# Editing a minibinder against an Lrp/AsnC regulator

The target is a bacterial Lrp/AsnC family transcriptional regulator.

Target sequence: MAAKAYCLIKVKPGKAFHVFESLSKLEYVELVEAVTGPYDIIAYLKAPDFSTLGKFILENIHTLDGIAETLTCNVIEFGK

Starting binder: SVHFRKRKGEKLSLEEAEAFIDWLIAYAREKGLTREDVEQEFRDFRRVVLEEVKEEARRAFEEALRSL

Predicted complex (target, then binder):
């Protein structure tokens, strides 16, 4: 079963589209949404396993210029 | 409310470009962005619009920028 997560992202002023566009090009990012509320962007992530997903987040999302904060919510599936 | 989604390899449609503009205006008001920050956002978006979307979307984007 693939590993899935929602990454909730706050962006720096002037960087919203840059972050949005950059996320949309990343390998394990399935969908990127601009939203209202306390966060600005939600990225839906899907990778082969949680180890791969965790490495991807550290190396490709957390290093992305323009991100101010992230909160990652792993999907729990009951019924594998 | 503005909804922009993008999957790998998808091109930006006119409807999506307009949705992003609407989202950005609301976001800028909510966050109190300066005109300079907003212009940077539109400059970055204009690059993509010029490369990936039809002329009509480009014109709508440029009109929104003039209205500030």
């Amino acid at each position: 079963m693939a590993a899935k997560a929602y990454c909730l992202i706050k962006v720096k002023p002037g960087k919203a589209f840059h972050v949005f566009e950059s996320l949309s090009k990343l390998e394990y990012v399935e969908l990127v949404e601009a939203v209202t509320g306390p966060y600005d962007i939600i990225a839906y992530l899907k990778a082969p396993d949680f180890s791969t997903l965790g490495k991807f987040i550290l190396e490709n999302i957390h290093t992305l210029d323009g991100i101010a904060e992230t909160l990652t919510c792993n999907v729990i599936e009951f019924g594998k | 409310s503005v909804h922009f989604r993008k999957r790998k390899g998808e091109k930006l449609s006119l409807e999506e470009a307009e949705a992003f503009i609407d989202w950005l205006i609301a976001y800028a008001r909510e966050k109190g962005l300066t005109r300079e920050d907003v212009e940077q956002e539109f400059r970055d978006f204009r690059r993509v619009v010029l490369e990936e979307v039809k002329e009509e979307a480009r014109r709508a984007f440029e009109e929104a920028l003039r209205s500030l």

All structures and binding effects described here come from computation, not from measurement.

## Helix 1 and the N-terminal loop

Step 1. What does W23Y do to the starting design, our first reference? The binder's Trp23, in helix 1, rests against target Ala16 and Ala34 and hydrogen-bonds to the backbone of target Val35.

Prediction: Computed binding goes down, and the reference stays. The variant cannot be placed reliably on the target. Tyrosine probably cannot match both the breadth of the indole ring and the position of its hydrogen-bond donor.

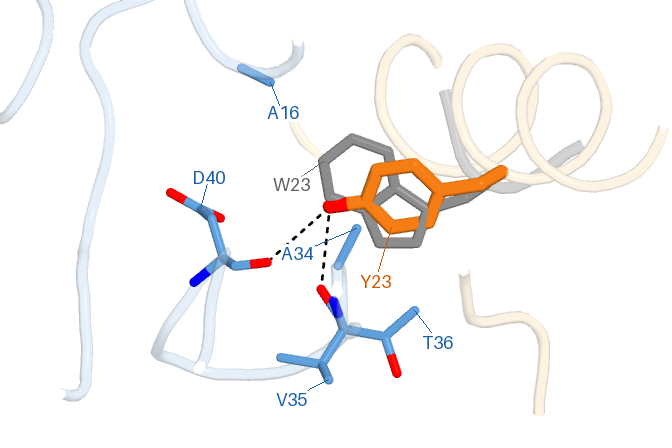
W23Y, with the old side chain in gray, the new one in orange, and target residues including Ala16, Ala34 and Val35 in blue. Dashes in these pictures mark polar contacts in a single prediction; a bond that most other predictions lack is treated as absent in the text.

Step 2. How does the charge reversal K31E fare? The binder's Lys31, also in helix 1, forms a salt bridge with target Asp40.

Prediction: Computed binding drops, so Lys31 stays. No dependable bound structure emerges, but the likely cause is that an attraction to the target's aspartate becomes a repulsion.

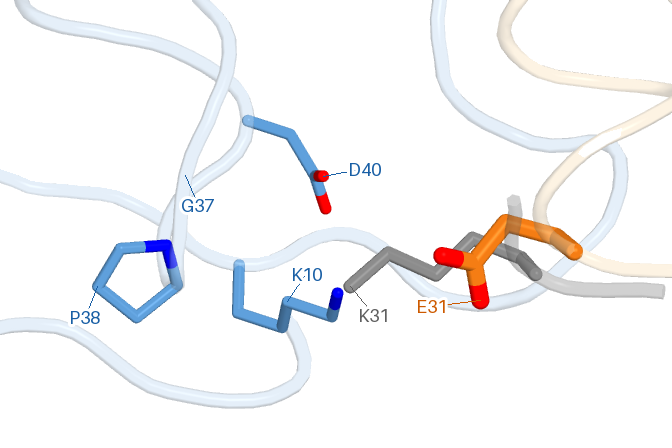
K31E beside target Lys10, Pro38 and Asp40.

Step 3. What follows from R5Y? In the binder's N-terminal loop, Arg5 lies against Leu31 and Glu33 on a target strand.

Prediction: Computed binding holds about level, and the edit is not kept. Tyr5 only grazes target Phe20, Leu31 and Val32, while binder Phe4 loses its contact with target Phe20. The contacts do not explain why this costs so little.

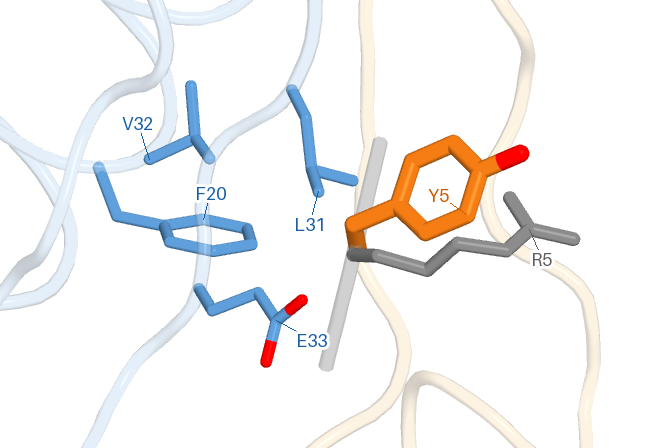
R5Y with target Phe20, Leu31, Val32 and Glu33.

## Where helices 1 and 2 meet the target

Step 4. What happens with E41M in helix 2? The binder's Glu41 nestles against target Gly14, Lys15 and Ala16, hydrogen-bonding to their backbone and to that of target Phe17.

Prediction: Computed binding goes down, leaving the reference in place. The variant's position on the target is uncertain. Here a target loop turns into a helix, an arrangement that typically leaves backbone NH groups exposed. A carboxylate suits such a site, and methionine is presumably a poor substitute.

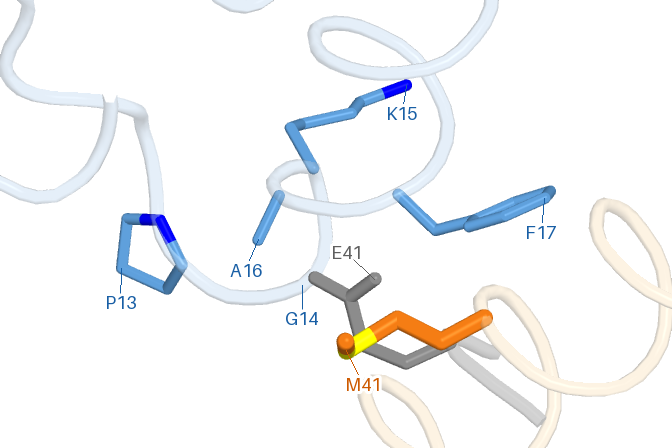
E41M at the target stretch from Pro13 to Phe17.

Step 5. Does E30T make a difference? The binder's Glu30, in helix 1, only brushes target Gly37.

Prediction: There is essentially no change in computed binding, and Glu30 stays. Thr30 has no lasting contact with the target, which suggests that the original touch contributes little.

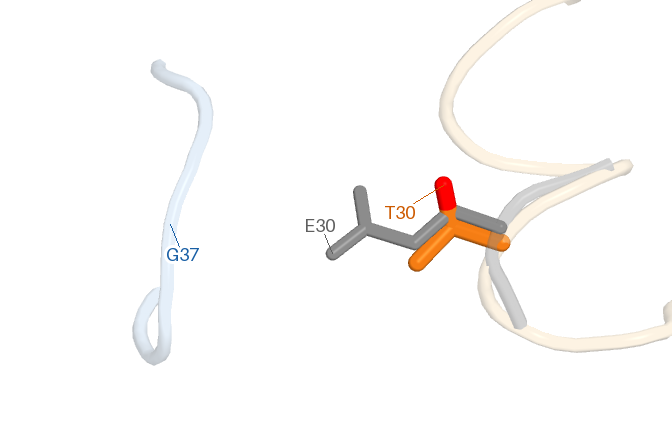
E30T near target Gly37.

Step 6. What about F45L? The binder's Phe45, in helix 2, sits against target Phe17.

Prediction: Computed binding is about the same, so the reference keeps Phe45. Leu45 still meets target Phe17, as binder Leu12 now does, and binder Phe20 gains contacts with target Ala16 and Phe20. Position 45 seems to work with a hydrophobic side chain whether or not it is aromatic.

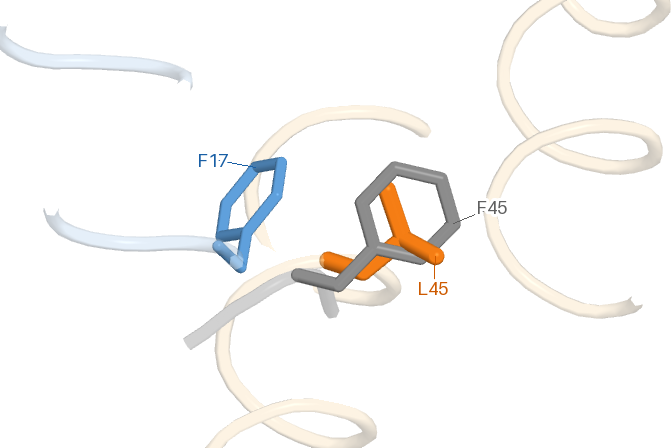
F45L next to target Phe17.

Step 7. How does V2I+F20P+W23Y+E41P compare? In the binder, Val2 grazes target Ala34, Phe20 leans on target Phe17, Trp23 meets target Ala16, Ala34 and Val35, and Glu41 bonds to the target backbone from Gly14 to Phe17.

Prediction: The combination sends computed binding down and is discarded. It yields no trustworthy complex. Proline tends to disrupt helices, and here it enters both helix 1 and helix 2. W23Y is also unfavorable alone, so the loss cannot be pinned on one edit.

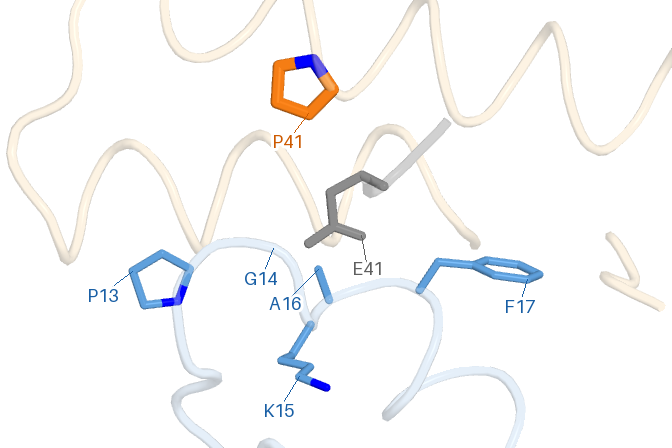
E41P near target Pro13 to Phe17, with the variant overlaid on the earlier design's pose.

Step 8. What does E41D do? It shortens binder Glu41, which hydrogen-bonds to the target backbone from Gly14 to Phe17, by one carbon.

Prediction: Computed binding goes up, and this design becomes the reference. Asp41 bonds to the backbone of target Gly14, Ala16 and Phe17, letting go of Lys15. Binder Asp37 trades its contact with target Pro13 for a backbone hydrogen bond to target Gly14, and binder Trp23 reaches target Asp40. The shorter side chain may present the same carboxylate with less flexibility to lose on binding.

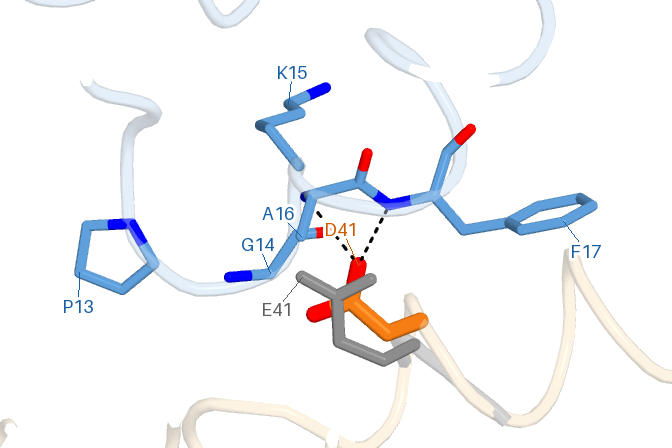
E41D with target Gly14, Lys15, Ala16 and Phe17.

## The N-terminal loop and the patch around target Asp40

Step 9. What comes of K6M+K11R+Y27H+R66K? Binder Lys6 lies against target Phe20 and Ser24 and shares a backbone hydrogen bond with target Val32. Binder Tyr27 touches target Val11 and Asp40, while binder Lys11 and Arg66 have no regular partner on the target.

Prediction: Computed binding goes up sharply, and all four edits enter the reference. Met6 lies against target Phe17, Phe20 and Glu21, His27 touches target Asp40, and Arg11 and Lys66 stay off the interface. Binder Asp37 returns to target Pro13, and both it and Asp41 lose their hydrogen bonds to target Gly14. A close approach of like charges, binder Glu52 and target Glu21, also disappears. Methionine plausibly suits the aromatic patch better than lysine, but no edit is tested alone.

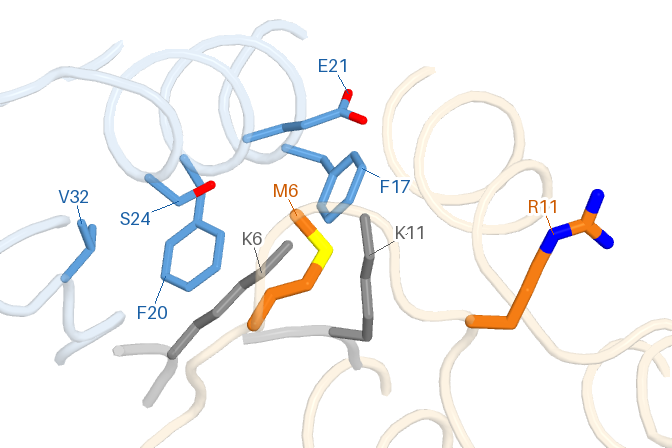
K6M and K11R, with target Phe17, Phe20, Glu21, Ser24 and Val32.

Step 10. Where does E18R+A19R+H27W+R46V lead? Binder His27 rests on target Asp40, whereas binder Glu18, Ala19 and Arg46 make no sustained contact.

Prediction: Computed binding falls, and none of these edits is kept. Trp27 touches target Val11, Ala16 and Asp40 and hydrogen-bonds to the last, while binder His3 and Lys8 gain bonds to target Glu33 and Glu30, respectively. However, binder Trp23, Asp37 and Asp44 lose their respective packing against target Val35, Pro13 and Phe17. The larger ring may shift the binder, or the other edits may unsettle its fold.

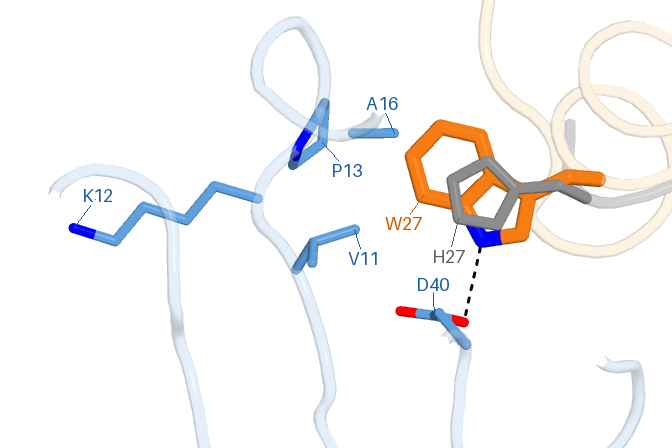
H27W among target Val11, Pro13, Ala16 and Asp40.

Step 11. What is the effect of L12A? Leu12 sits in the binder's N-terminal loop, without a persistent target contact.

Prediction: Computed binding goes down steeply, so Leu12 stays. Ala12 is likewise off the interface, and the only new contact is between binder Val48 and target Glu21. This does not explain the loss. Perhaps alanine leaves the loop's shape less well supported.

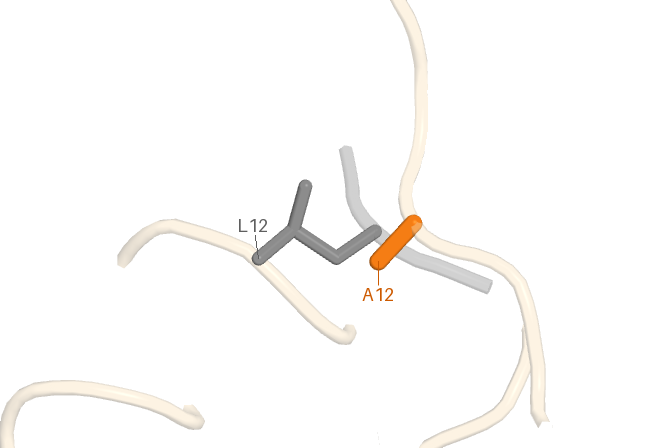
L12A, with no target residue close enough to draw.

Step 12. How does M6E+R11K+E18K+H27Y turn out? Binder Met6 touches target Phe17, Phe20 and Glu21, and binder His27 touches target Asp40. The binder's Arg11 and Glu18 have no consistent target partner.

Prediction: There is a large drop in computed binding, and the reference stands. No reliable bound arrangement is found. Glutamate at position 6 would bring a negative charge to the target's aromatic rings and acidic Glu21, a plausible mismatch. Its effect cannot be separated from E18K or the two reversions.

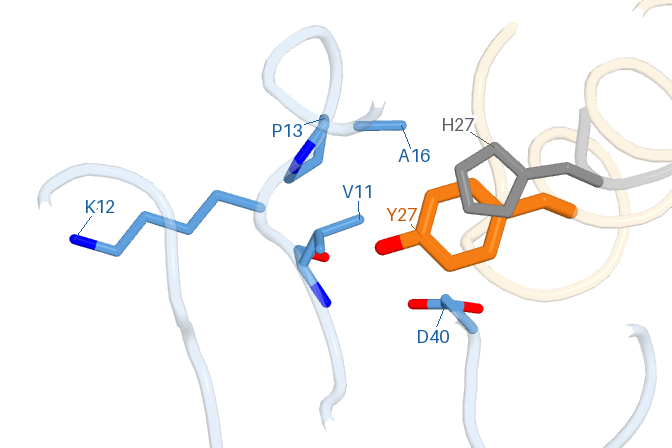
H27Y near target Val11 and Asp40, with the variant superimposed on the earlier design's pose.

## Helix 2 and its flanking loops

Step 13. What does L50P bring? The binder's Leu50, in the loop after helix 2, makes no lasting contact with the target.

Prediction: Computed binding goes up, and Pro50 joins the reference. It does not engage the target either, so the contacts offer no explanation. Proline restricts the backbone and may steady this loop in a useful shape.

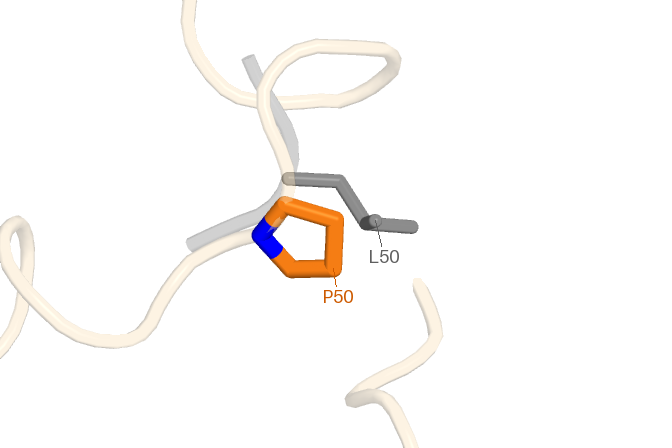
L50P, with no target residue within drawing range.

Step 14. What happens with D41L? Binder Asp41 fits against target Gly14 and Ala16 and hydrogen-bonds to the backbone of target Ala16 and Phe17.

Prediction: Computed binding goes far down, and Asp41 is retained. Leu41 touches target Gly14, Ala16 and Phe17 without the hydrogen bonds, and binder Asp37 loses target Pro13. Together with E41M, this suggests that filling the space is not enough: the target backbone needs a good hydrogen-bond acceptor.

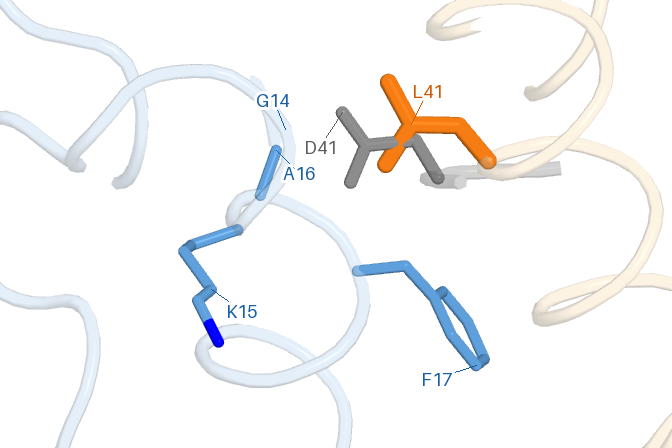
D41L facing target Gly14, Lys15, Ala16 and Phe17.

Step 15. How does L33Y fare? Binder Leu33, in the loop leading into helix 2, leans on target Pro13.

Prediction: The edit lowers computed binding and is set aside. Tyr33 still meets target Pro13. Binder Met6 gains contact with target Phe17 and binder His27 bonds to target Asp40, but binder Trp23 loses its packing against target Val35. The bulkier ring may nudge helix 1 out of its best fit.

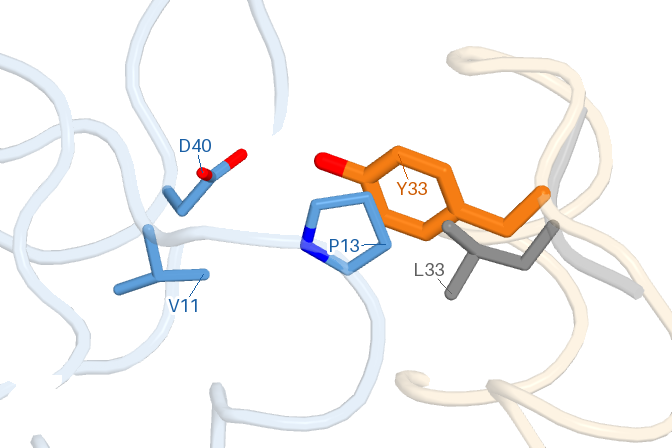
L33Y alongside target Val11, Pro13 and Asp40.

## Helix 3 and the contacts along target Glu33 to Asp40

Step 16. Does R59K change anything? Arg59, in the binder's helix 3, has no regular contact with the target.

Prediction: Computed binding stays about level, and Arg59 remains. Lys59 is also off the interface, although binder Met6 picks up target Phe17. Exchanging positive residues here probably alters little that the target encounters.

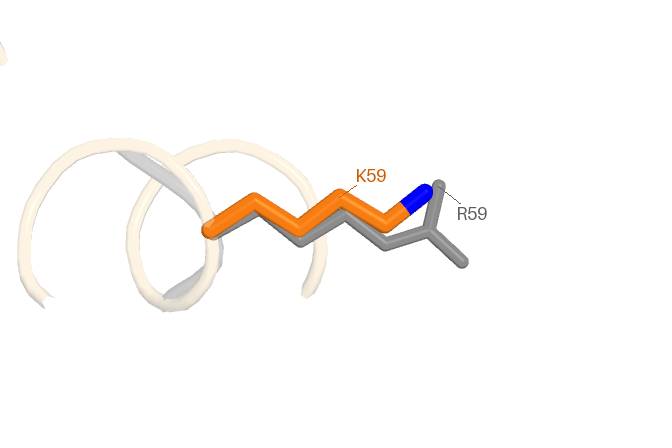
R59K, with no target residue near enough to show.

Step 17. What about R5K? In the current reference, binder Arg5 lies against target Glu33 and forms a salt bridge with it.

Prediction: Computed binding is effectively unchanged, so Arg5 stays. Lys5 keeps the contact but not the salt bridge. Since tyrosine is also tolerated here, that bridge appears dispensable.

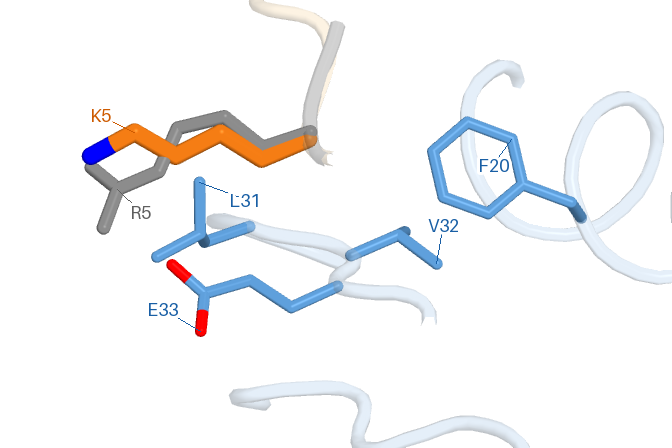
R5K by target Phe20, Leu31, Val32 and Glu33.

Step 18. What results from L12P+A19R+A26E+H27R? Binder His27 touches target Asp40, binder Ala26 skims target Thr36, and binder Leu12 and Ala19 have no sustained target contact.

Prediction: Computed binding comes out about even, and the set is not adopted. Arg27 forms a salt bridge with target Asp40 and bonds to the backbone of target Val11, while the other new residues stay off the interface. Binder Trp23 gains target Asp40 and binder Gln40 gains target Gly14, but binder Glu30 loses target Gly37. Gains and losses may cancel. Proline might also support the loop at position 12 in a way alanine does not.

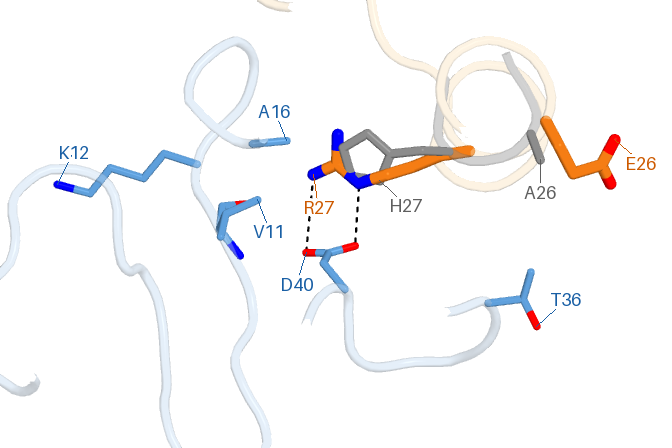
H27R and A26E with target Val11, Thr36 and Asp40.

Step 19. What does E30D do? Binder Glu30 now rests against target Gly37 and hydrogen-bonds to its backbone.

Prediction: Computed binding holds steady, and Glu30 stays. The shorter Asp30 only just reaches target Gly37. As with E30T, the contact seems to matter little.

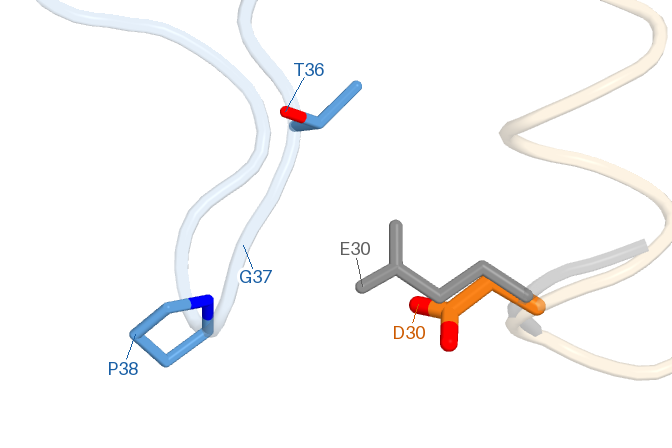
E30D near target Thr36, Gly37 and Pro38.

## The whole interface

The best design is the reference from step 13, carrying K6M+K11R+Y27H+E41D+L50P+R66K. Its computed binding is far above that of the start, and its interface is modelled with confidence.

Final binder: SVHFRMRKGERLSLEEAEAFIDWLIAHAREKGLTREDVEQDFRDFRRVVPEEVKEEARRAFEEALKSL

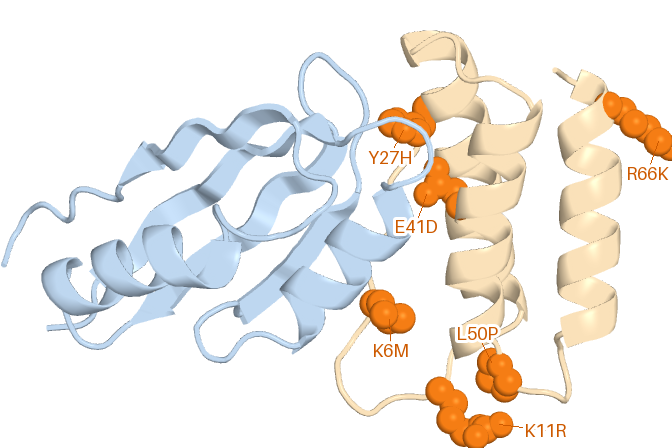
The final complex, with the target in pale blue, the binder in pale orange, and side chains that differ from the start as orange spheres.

The predictions favor a carboxylate at binder position 41, preferably aspartate, to accept hydrogen bonds from the backbone of target Ala16 and Phe17. In helix 1, they favor Trp23 against target Ala16, Ala34 and Val35, and a positive Lys31 opposite target Asp40. Binder Leu33 suits target Pro13 better than tyrosine does.

Around the target's Phe17 and Phe20, the favored design offers a hydrophobic surface built from binder Phe4, Met6, Phe20, Phe45 and Val48, with leucine also tolerated at 45. Binder Met6 and His27 belong to the most favorable set of edits, though their separate contributions are unknown. Away from the interface, the predictions favor leucine over alanine at binder position 12 and proline over leucine at 50, while positions 5, 30 and 59 accept the replacements tried.

For predicted binding, the things to avoid in the binder are a hydrophobic residue at 41, a negative charge at 31, tyrosine at 23 or 33, and alanine at 12. Glutamate at 6 and prolines within the contacting helices also look unfavorable, although that evidence comes only from combined edits.